The starting design is a minibinder of 93 residues, modelled against a ProQ/FINO family protein from Vibrio.

Target: MSKTMKNKVTNVSNSEKSDGKYLLKEQDVITNSKRERIKAAVQTLRSLFTKLPLEVGTGKEVREILRSHGHSHRDSSNAIYRFTSSKAYLLAIINGTVRYNPDGTPGSKITKQHRNEALLRLKKLRTKTGSKNSSK

Starting design: SYFRRLRRAIREAERDPELREVAYKMYYAYNALRSGRATSSEAAQAIIAAIEFAEDNGGDSPTADEAIDLLIAIYLELLASGGSSSDFFLFDD

Backbone model:
């Protein structure tokens, strides 16, 4: 249930036993709603900031831009964290040459230290997830 | 090998209508890697674009997650082997 509930709520039939198949608990519904809000904010980030990685120190400016698009302060902060920690973002650091300001103009050069850090983080993410679906 | 597993995962993703566009983006990256014609910069850009698209559009699909991890594994092997290119800037200071 990590993704939102499927849109097929209307596919319920009368023959289903109701007492053994409770809907998600209220906490699970709240958690799914939070996940959906943060995911929407990440999508806003991806549509607005296509030149990556972003310049160091621009997090506050990026957050205010997200808030102007209707996202709460906390959802914006969580979305920025997820966006900058994503595998694609880490690869953009490793592969790139410069960071970009939120307006798309080039900023500072990506340091060797930042590239090395991104590489190490990416390696950790890969080893944790690389074997779950195939045992080969 | 990673390439064989990646091709299989992409084919499985292609069978799911919700993942078909993700699969096409991943085929582009896969072909760039297999052909040997793309520069390492072009291959890296193709990989990054495919992963970004899959992260946004793959849902919680284990098939999409596996393909992402396999693309990363291939990229890291290219980087470790000297990669054919100085475009992997960790070695070009």
């Amino acid at each position: 249930m990590s993704k939102t509930m499927k849109n097929k709520v209307t596919n319920v039939s009368n023959s289903e036993k109701s007492d053994g198949k409770y809907l998600l608990k209220e906490q699970d519904v709240i958690t799914n709603s939070k996940r959906e809000r943060i995911k929407a904010a990440v999508q806003t980030l991806r549509s607005l900031f296509t030149k990556l990685p972003l310049e160091v120190g621009t997090g506050k400016e990026v957050r205010e831009i997200l808030r102007s698009h209707g996202h709460s302060h906390r959802d914006s902060s969580n979305a920025i964290y997820r966006f900058t920690s994503s595998k694609a973002y880490l690869l953009a650091i490793i592969n790139g040459t410069v960071r970009y300001n939120p307006d798309g103009t080039p900023g500072s050069k990506i340091t060797k230290q930042h590239r090395n850090e991104a590489l190490l983080r990416l390696k950790k993410l890969r080893t944790k997830t690389g074997s779950k679906n195939s045992s080969k | 090998s990673y390439f064989r597993r990646l091709r299989r995962a992409i084919r499985e993703a292609e069978r799911d209508p919700e993942l078909r566009e993700v699969a096409y983006k991943m085929y582009y990256a896969y072909n760039a890697l297999r052909s040997g014609r793309a520069t390492s910069s072009e291959a890296a850009q193709a990989i990054i674009a495919a992963i970004e698209f899959a992260e946004d559009n793959g849902g919680d699909s284990p098939t999409a997650d596996e393909a992402i991890d396999l693309l990363i594994a291939i990229y890291l092997e290219l980087l470790a082997s000297g990669g054919s290119s100085s475009d992997f800037f960790l070695f070009d200071d």

The binder meets a largely helical surface with its third and fourth helices. From helix 3, I48 lies against target L91 and N95, I51 rests on target A88, and E52, E55 and D56 all form salt bridges with target R46. From helix 4, D69 pairs with target K87, I72 sits among target K87, L122 and R126, and Y75 covers target L91 and I94. All structures and changes in binding described here are computed, not measured.

## Design 1: position 2

Y2->W enlarges an aromatic residue in helix 1 that only grazes target R126. With this replacement, predicted affinity stays about the same, and the starting design remains the current lead. The tryptophan finds no lasting partner, so its extra surface probably goes unused. The binder shifts, bringing E52 against target A88 while L79 leaves target L119 and F89 leaves target R115.

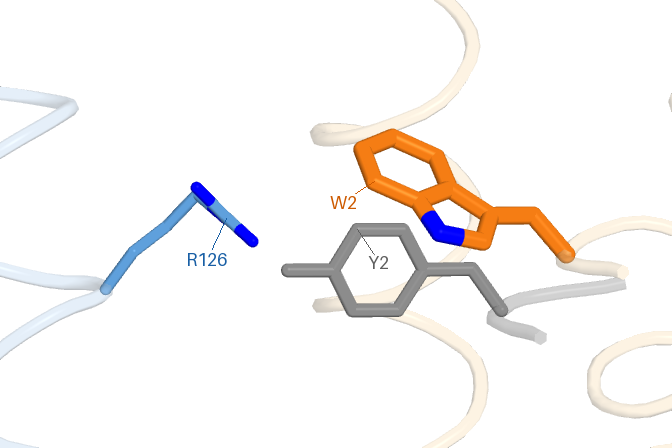
Y2->W near target R126, with the old side chain gray, the new one orange and target residues blue. Each close-up shows one of several predicted models, with close polar atoms joined by dashes; a bond that most other predictions lack is treated as absent in the text.

## Design 2: position 52

E52->A removes a helix 3 glutamate that lies along target R46 and forms a salt bridge with it. The predicted effect on binding is strongly favorable, and this design becomes the current lead.

Alanine still touches R46, and the binder settles differently. I48 gains target A88 and E55 gains target S86 and K87, while A44, Y75 and L79 lose their packing against target N95, I94 and L119, respectively. Three acids around one arginine may have been more than it could satisfy, and a short side chain may let the helix seat better.

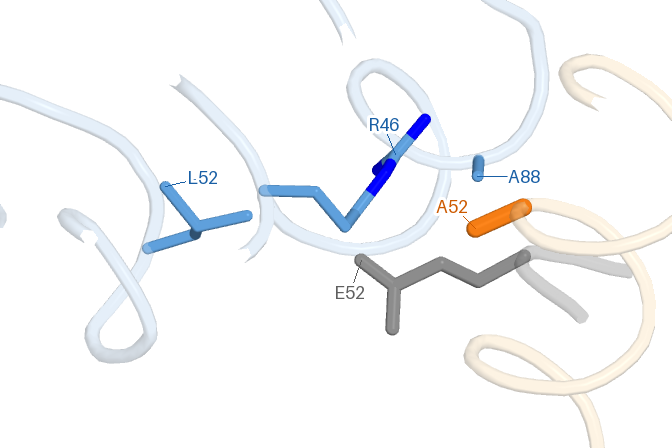
E52->A with target R46, L52 and A88.

## Design 3: positions 52, 57, 75 and 88

A52->L, N57->S, Y75->H and F88->Y come together. In the current lead, A52 touches target R46, N57 brushes target K39 and Q43, Y75 rests on target L91 and hydrogen-bonds to N95, and F88 has no stable contact. The set appears detrimental to predicted binding and is dropped.

The binder adopts a different pose. Leucine still meets R46, while the serine and new tyrosine hold nothing. Histidine keeps the bond to N95 but loses L91. That lost nonpolar contact, or the added bulk at 52, could explain the decline.

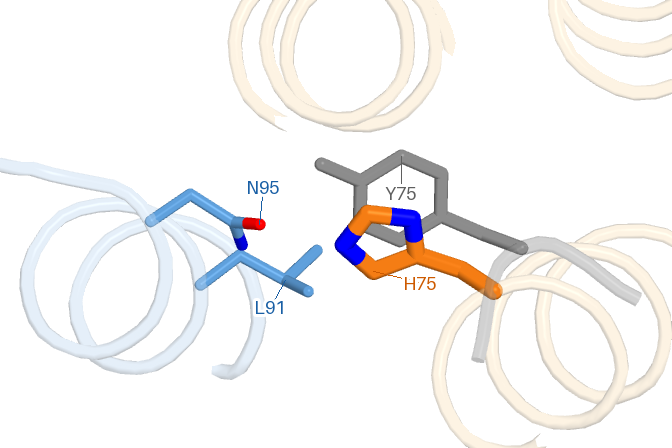
Y75->H with target L91 and N95.

## Design 4: positions 48, 68 and 69

I48->L alters a residue nestled against target A88, L91 and N95. It comes with I68->Y, at the fringe of target K87, and D69->Q, which replaces an acid that pairs with K87 and hydrogen-bonds to target T129. With these replacements, affinity will probably fall steeply, and the current lead stays.

The model cannot place this binder reliably. Glutamine cannot form the salt bridge, and leucine branches differently from isoleucine, but neither effect is isolated.

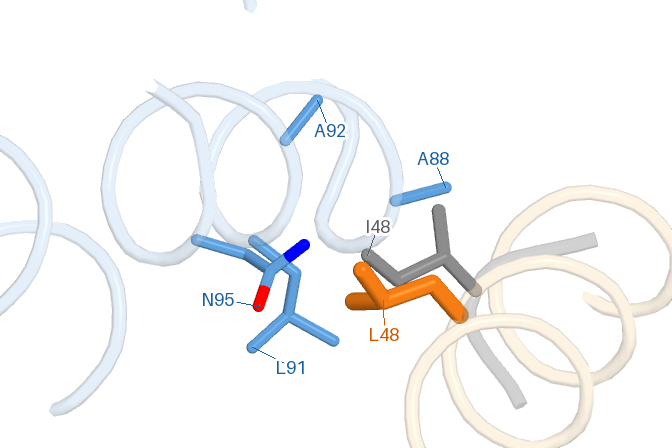
I48->L laid onto the earlier design's pose, with target A88, L91, A92 and N95.

## Design 5: positions 18, 75 and 79

E18->D and L79->R change residues without lasting target contacts, while Y75->Q replaces the ring that engages target L91 and N95. The computed effect is unfavorable for binding, so the set is not kept.

Glutamine preserves both contacts, including the hydrogen bond, and D18 stays uninvolved. R79 reaches target I94 but brings its positive charge near target R115, and L76 loses target L119. The missing ring, the repulsion or the lost packing may each contribute.

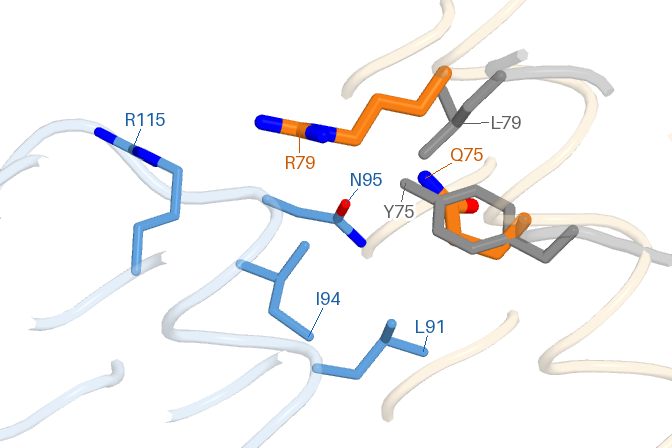
Y75->Q and L79->R with target L91, I94, N95 and R115.

## Design 6: position 90

L90->A shortens a residue in the binder's C-terminal loop that has no regular partner on the target. It appears inconsequential for predicted binding, and the current lead is unchanged. Alanine only skims target R115, which suggests that the leucine adds little to the interface.

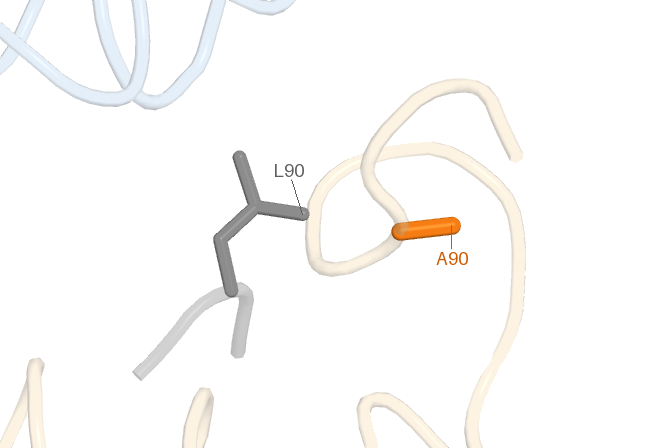
L90->A, with the old binder laid onto the new pose and no target residue close enough to draw.

## Design 7: position 89

F89->L removes an aromatic ring from the same loop. F89 touches target N95 and R115 in the starting design but has no persistent contact in the current lead. With leucine here, affinity is expected to decrease, and phenylalanine is retained. Leucine makes no lasting contact either, so the contacts do not explain the loss.

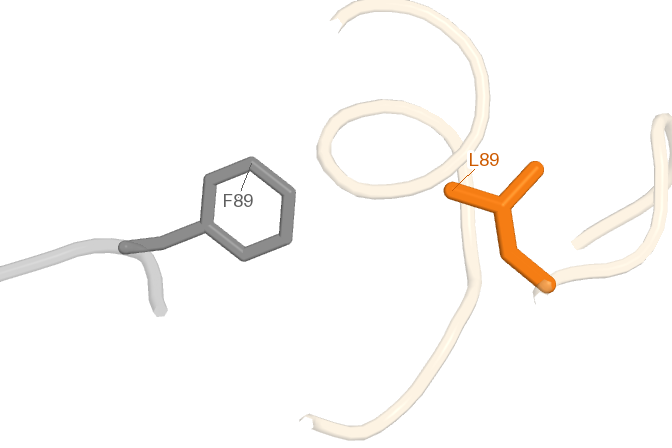
F89->L, with the old binder laid onto the new pose and no target residue within drawing range.

## Design 8: positions 48, 56, 73 and 87

I48->M, D56->E, A73->D and D87->K are combined. Beforehand, I48 meets target A88, L91 and N95, D56 pairs with target R46, A73 grazes target R126, and D87 is free of the target. The predicted effect on binding is strongly unfavorable, and the design is set aside.

Several contacts are nevertheless added. E56 keeps the salt bridge and reaches target V42, D73 pairs with R126, and the backbone of D69 hydrogen-bonds to R126. The new lysine finds no partner. Methionine keeps L91 but trades A88 and N95 for target A92, possibly a poorer fit. Extra polar contacts do not guarantee a better predicted interface.

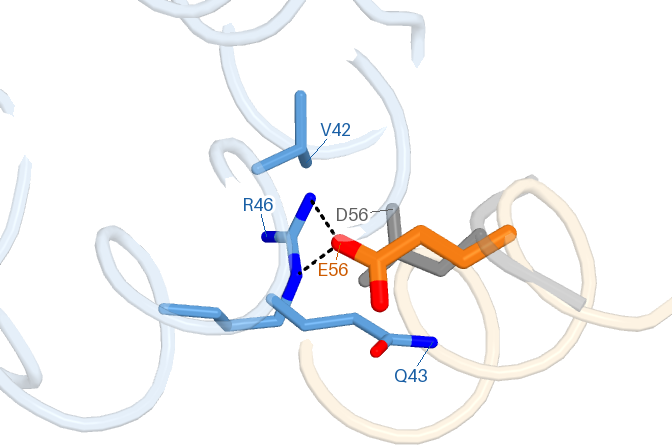
D56->E with target V42, Q43 and R46.

## Design 9: position 87

D87->E lengthens a loop acid that does not engage the target. The replacement appears neutral for modelled binding and is not carried forward. Glutamate is equally unengaged and has the same charge, which probably accounts for the tolerance.

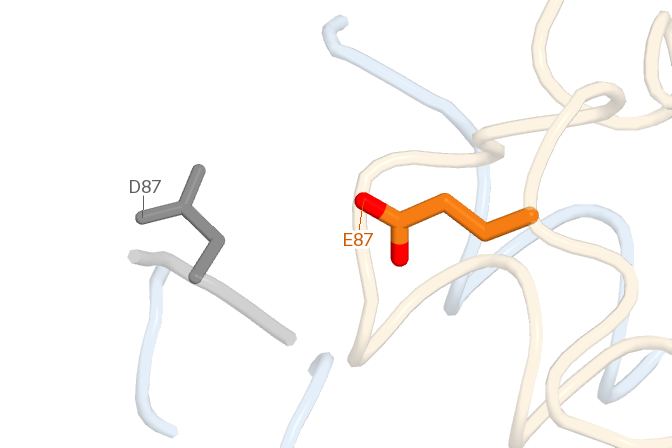
D87->E, with the old binder laid onto the new pose and no target residue near enough to show.

## Design 10: positions 56, 60 and 76

D56->I replaces the acid paired with target R46, D60->E lengthens a loop residue at the edge of target R35, and L76->A trims a side chain resting on target L119. With all three, predicted affinity drops sharply, and the current lead stands.

No dependable binding arrangement emerges. The design probably gives up a salt bridge on one helix and nonpolar packing on the other, though their shares cannot be separated.

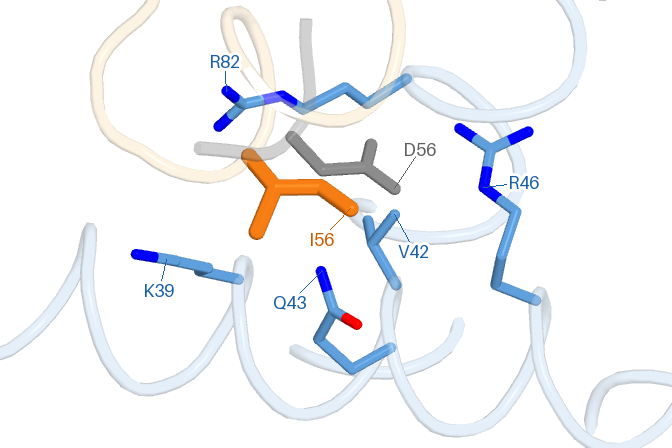
D56->I laid onto the earlier design's pose, with target K39, V42, Q43, R46 and R82.

## Design 11: positions 2, 55, 56 and 87

Y2->H and D87->K, both away from stable contacts, accompany E55->K and D56->Q. E55 lies against target S86 and K87 and hydrogen-bonds to the backbone of K87 and A88, while D56 pairs with target R46. The computed effect on binding is severely unfavorable, and none is kept.

The binder's placement becomes uncertain. Lysine cannot accept hydrogen bonds from backbone NH groups as glutamate can, and the loss of three acids probably suits this basic surface poorly.

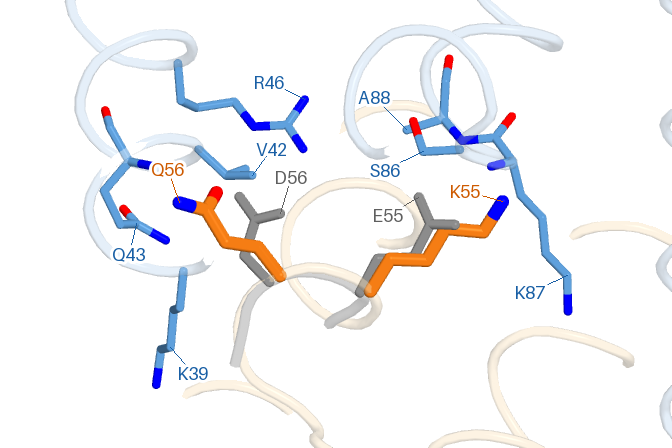
E55->K and D56->Q laid onto the earlier design's pose, with target residues including R46, S86, K87 and A88.

## Design 12: proline at position 87

D87->P puts a ring-constrained residue in place of the loop aspartate, which has no lasting target contact. It appears detrimental to predicted binding, so aspartate stays.

Proline has no partner either, but A44 regains target N95 and E55 loses target S86. Since glutamate is tolerated here, the cause may be a restricted backbone or the loss of negative charge.

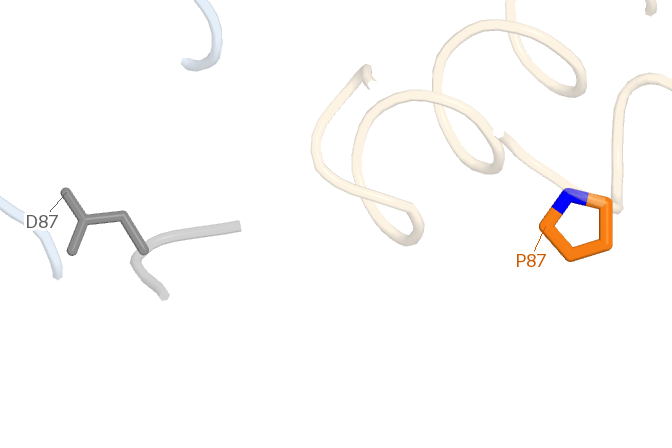
D87->P, with the old binder laid onto the new pose and no target residue close enough to appear.

## Design 13: positions 72, 73, 76 and 90

I72->A, A73->P, L76->Y and L90->M mainly alter helix 4. I72 sits among target K87, L122 and R126, A73 brushes R126, L76 meets target L119, and L90 is unengaged. With this set, affinity is expected to fall greatly, and the current lead is retained.

The model finds no convincing fit. Alanine may leave a gap, proline may distort the helix, and tyrosine may crowd L119.

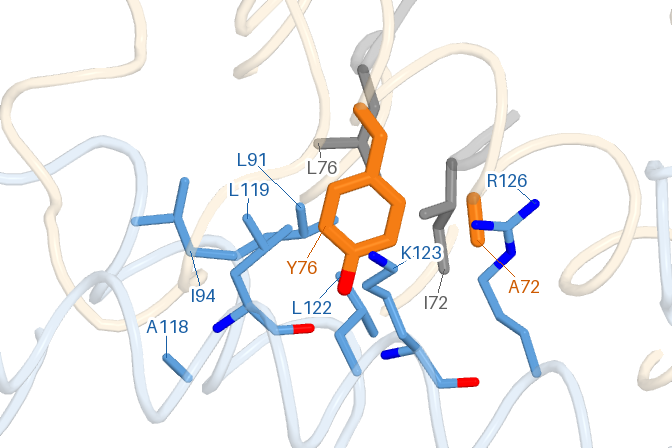
L76->Y and I72->A laid onto the earlier design's pose, with target residues including L91, L119, L122 and R126.

## Design 14: positions 44, 56, 69 and 73

A44->K and A73->P change residues that lightly touch target N95 and R126, respectively. D56->Y and D69->E change the acids paired with target R46 and K87. The predicted effect is heavily unfavorable for binding, and the set is discarded.

The complex cannot be modelled with confidence. Losing the charge at 56 and placing proline within helix 4 are plausible causes, so the result says little about D69->E alone.

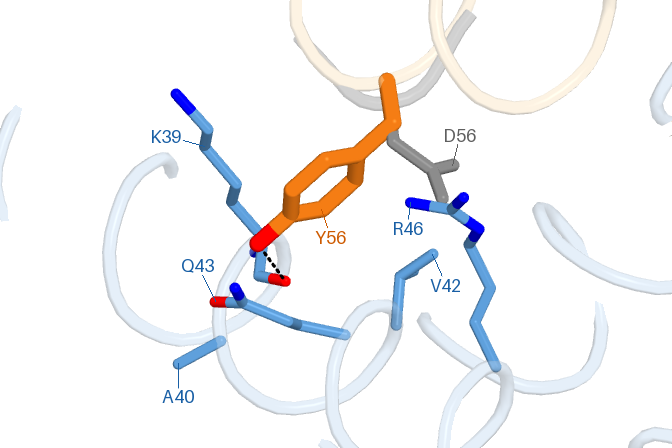
D56->Y with target K39, A40, V42, Q43 and R46.

## Design 15: position 72

I72->E puts an acid in place of the isoleucine lying against target K87, L122 and R126. It appears highly detrimental to predicted binding, and isoleucine is kept.

This single replacement leaves the binder without a reliable position. Despite its two basic neighbors, the site probably offers a nonpolar surface, made of L122 and the hydrocarbon stems of the lysine and arginine, where burying a carboxylate is costly.

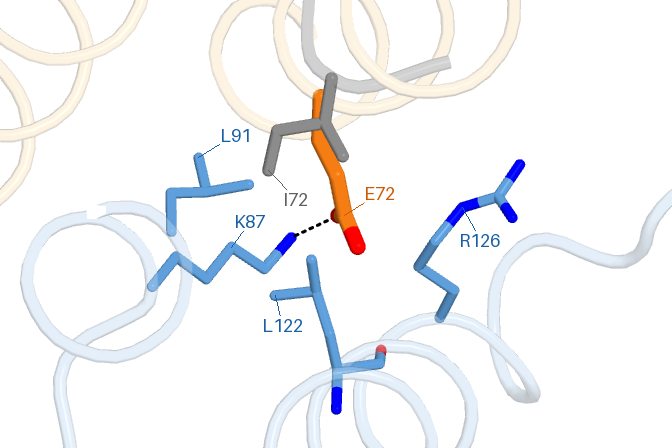
I72->E with target K87, L91, L122 and R126.

## Design 16: positions 37, 47, 79 and 90

R37->S, I47->A, L79->R and L90->A all replace residues without persistent target contacts. With these replacements, affinity will probably increase, and all four pass into the current lead.

The pose shifts, and only R79 engages the target, lying against I94 and hydrogen-bonding to its backbone, though still near the like charge of target R115. That bond is absent in design 5, where R79 accompanies Y75->Q. It may help here, but indirect effects of the other replacements cannot be excluded.

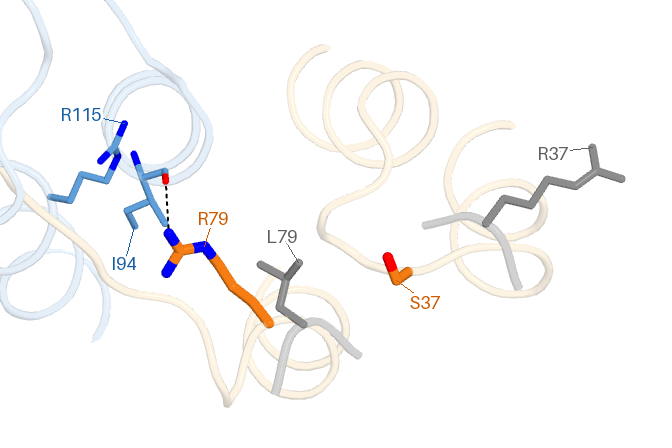
L79->R and R37->S with target I94 and R115.

## Design 17: positions 2, 51 and 88

Y2->K and F88->L change unengaged residues, while I51->V shortens a side chain resting on target K87 and A88. The predicted effect is favorable for binding, and this design becomes the current lead.

K2 and L88 make no lasting contact. As the binder shifts, V51 keeps both partners and adds target L91, which I72 now also reaches, while D60 loses a salt bridge with target R35. The smaller valine may let the helices close around L91, although it is not tested alone.

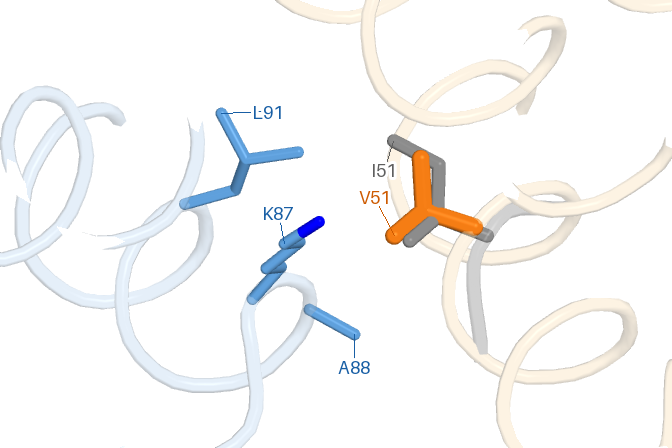
I51->V with target K87, A88 and L91.

## What the predictions favor

Design 17 is the best overall, with a confidently modelled interface and predicted binding far better than at the start. It carries Y2->K, R37->S, I47->A, I51->V, E52->A, L79->R, F88->L and L90->A.

Final design: SKFRRLRRAIREAERDPELREVAYKMYYAYNALRSGSATSSEAAQAAIAAVAFAEDNGGDSPTADEAIDLLIAIYLELRASGGSSSDLFAFDD

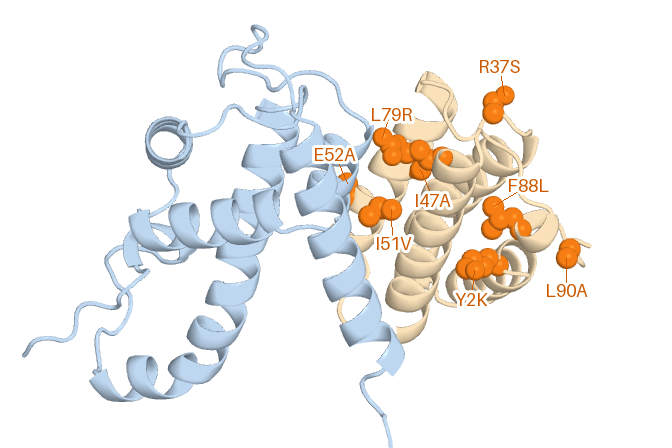
The whole final complex, with the target pale blue, the binder pale orange and side chains that differ from the start as orange spheres.

The predictions favor a nonpolar center flanked by well-placed acids. Binder I48, V51, I72 and Y75 surround target L91, with I72 also reaching target L122 and L76 covering target L119. Y75 adds a hydrogen bond to target N95, and R79 is accommodated at the backbone of target I94. Among the acids, E55 bonds to the backbone of target K87 and A88, D56 engages target Q43 and R46, and D69 pairs with target K87. The evidence for keeping these acids comes from their contacts and from combined replacements.

Single replacements give the clearest guidance: the predictions prefer alanine to glutamate at binder position 52, and isoleucine to glutamate at 72. They also disfavor leucine at 89 and proline at 87, although neither position holds the target directly. Less certainly, they argue against proline in helix 4, against losing the ring at 75, and against removing the charge at 55, 56 or 69.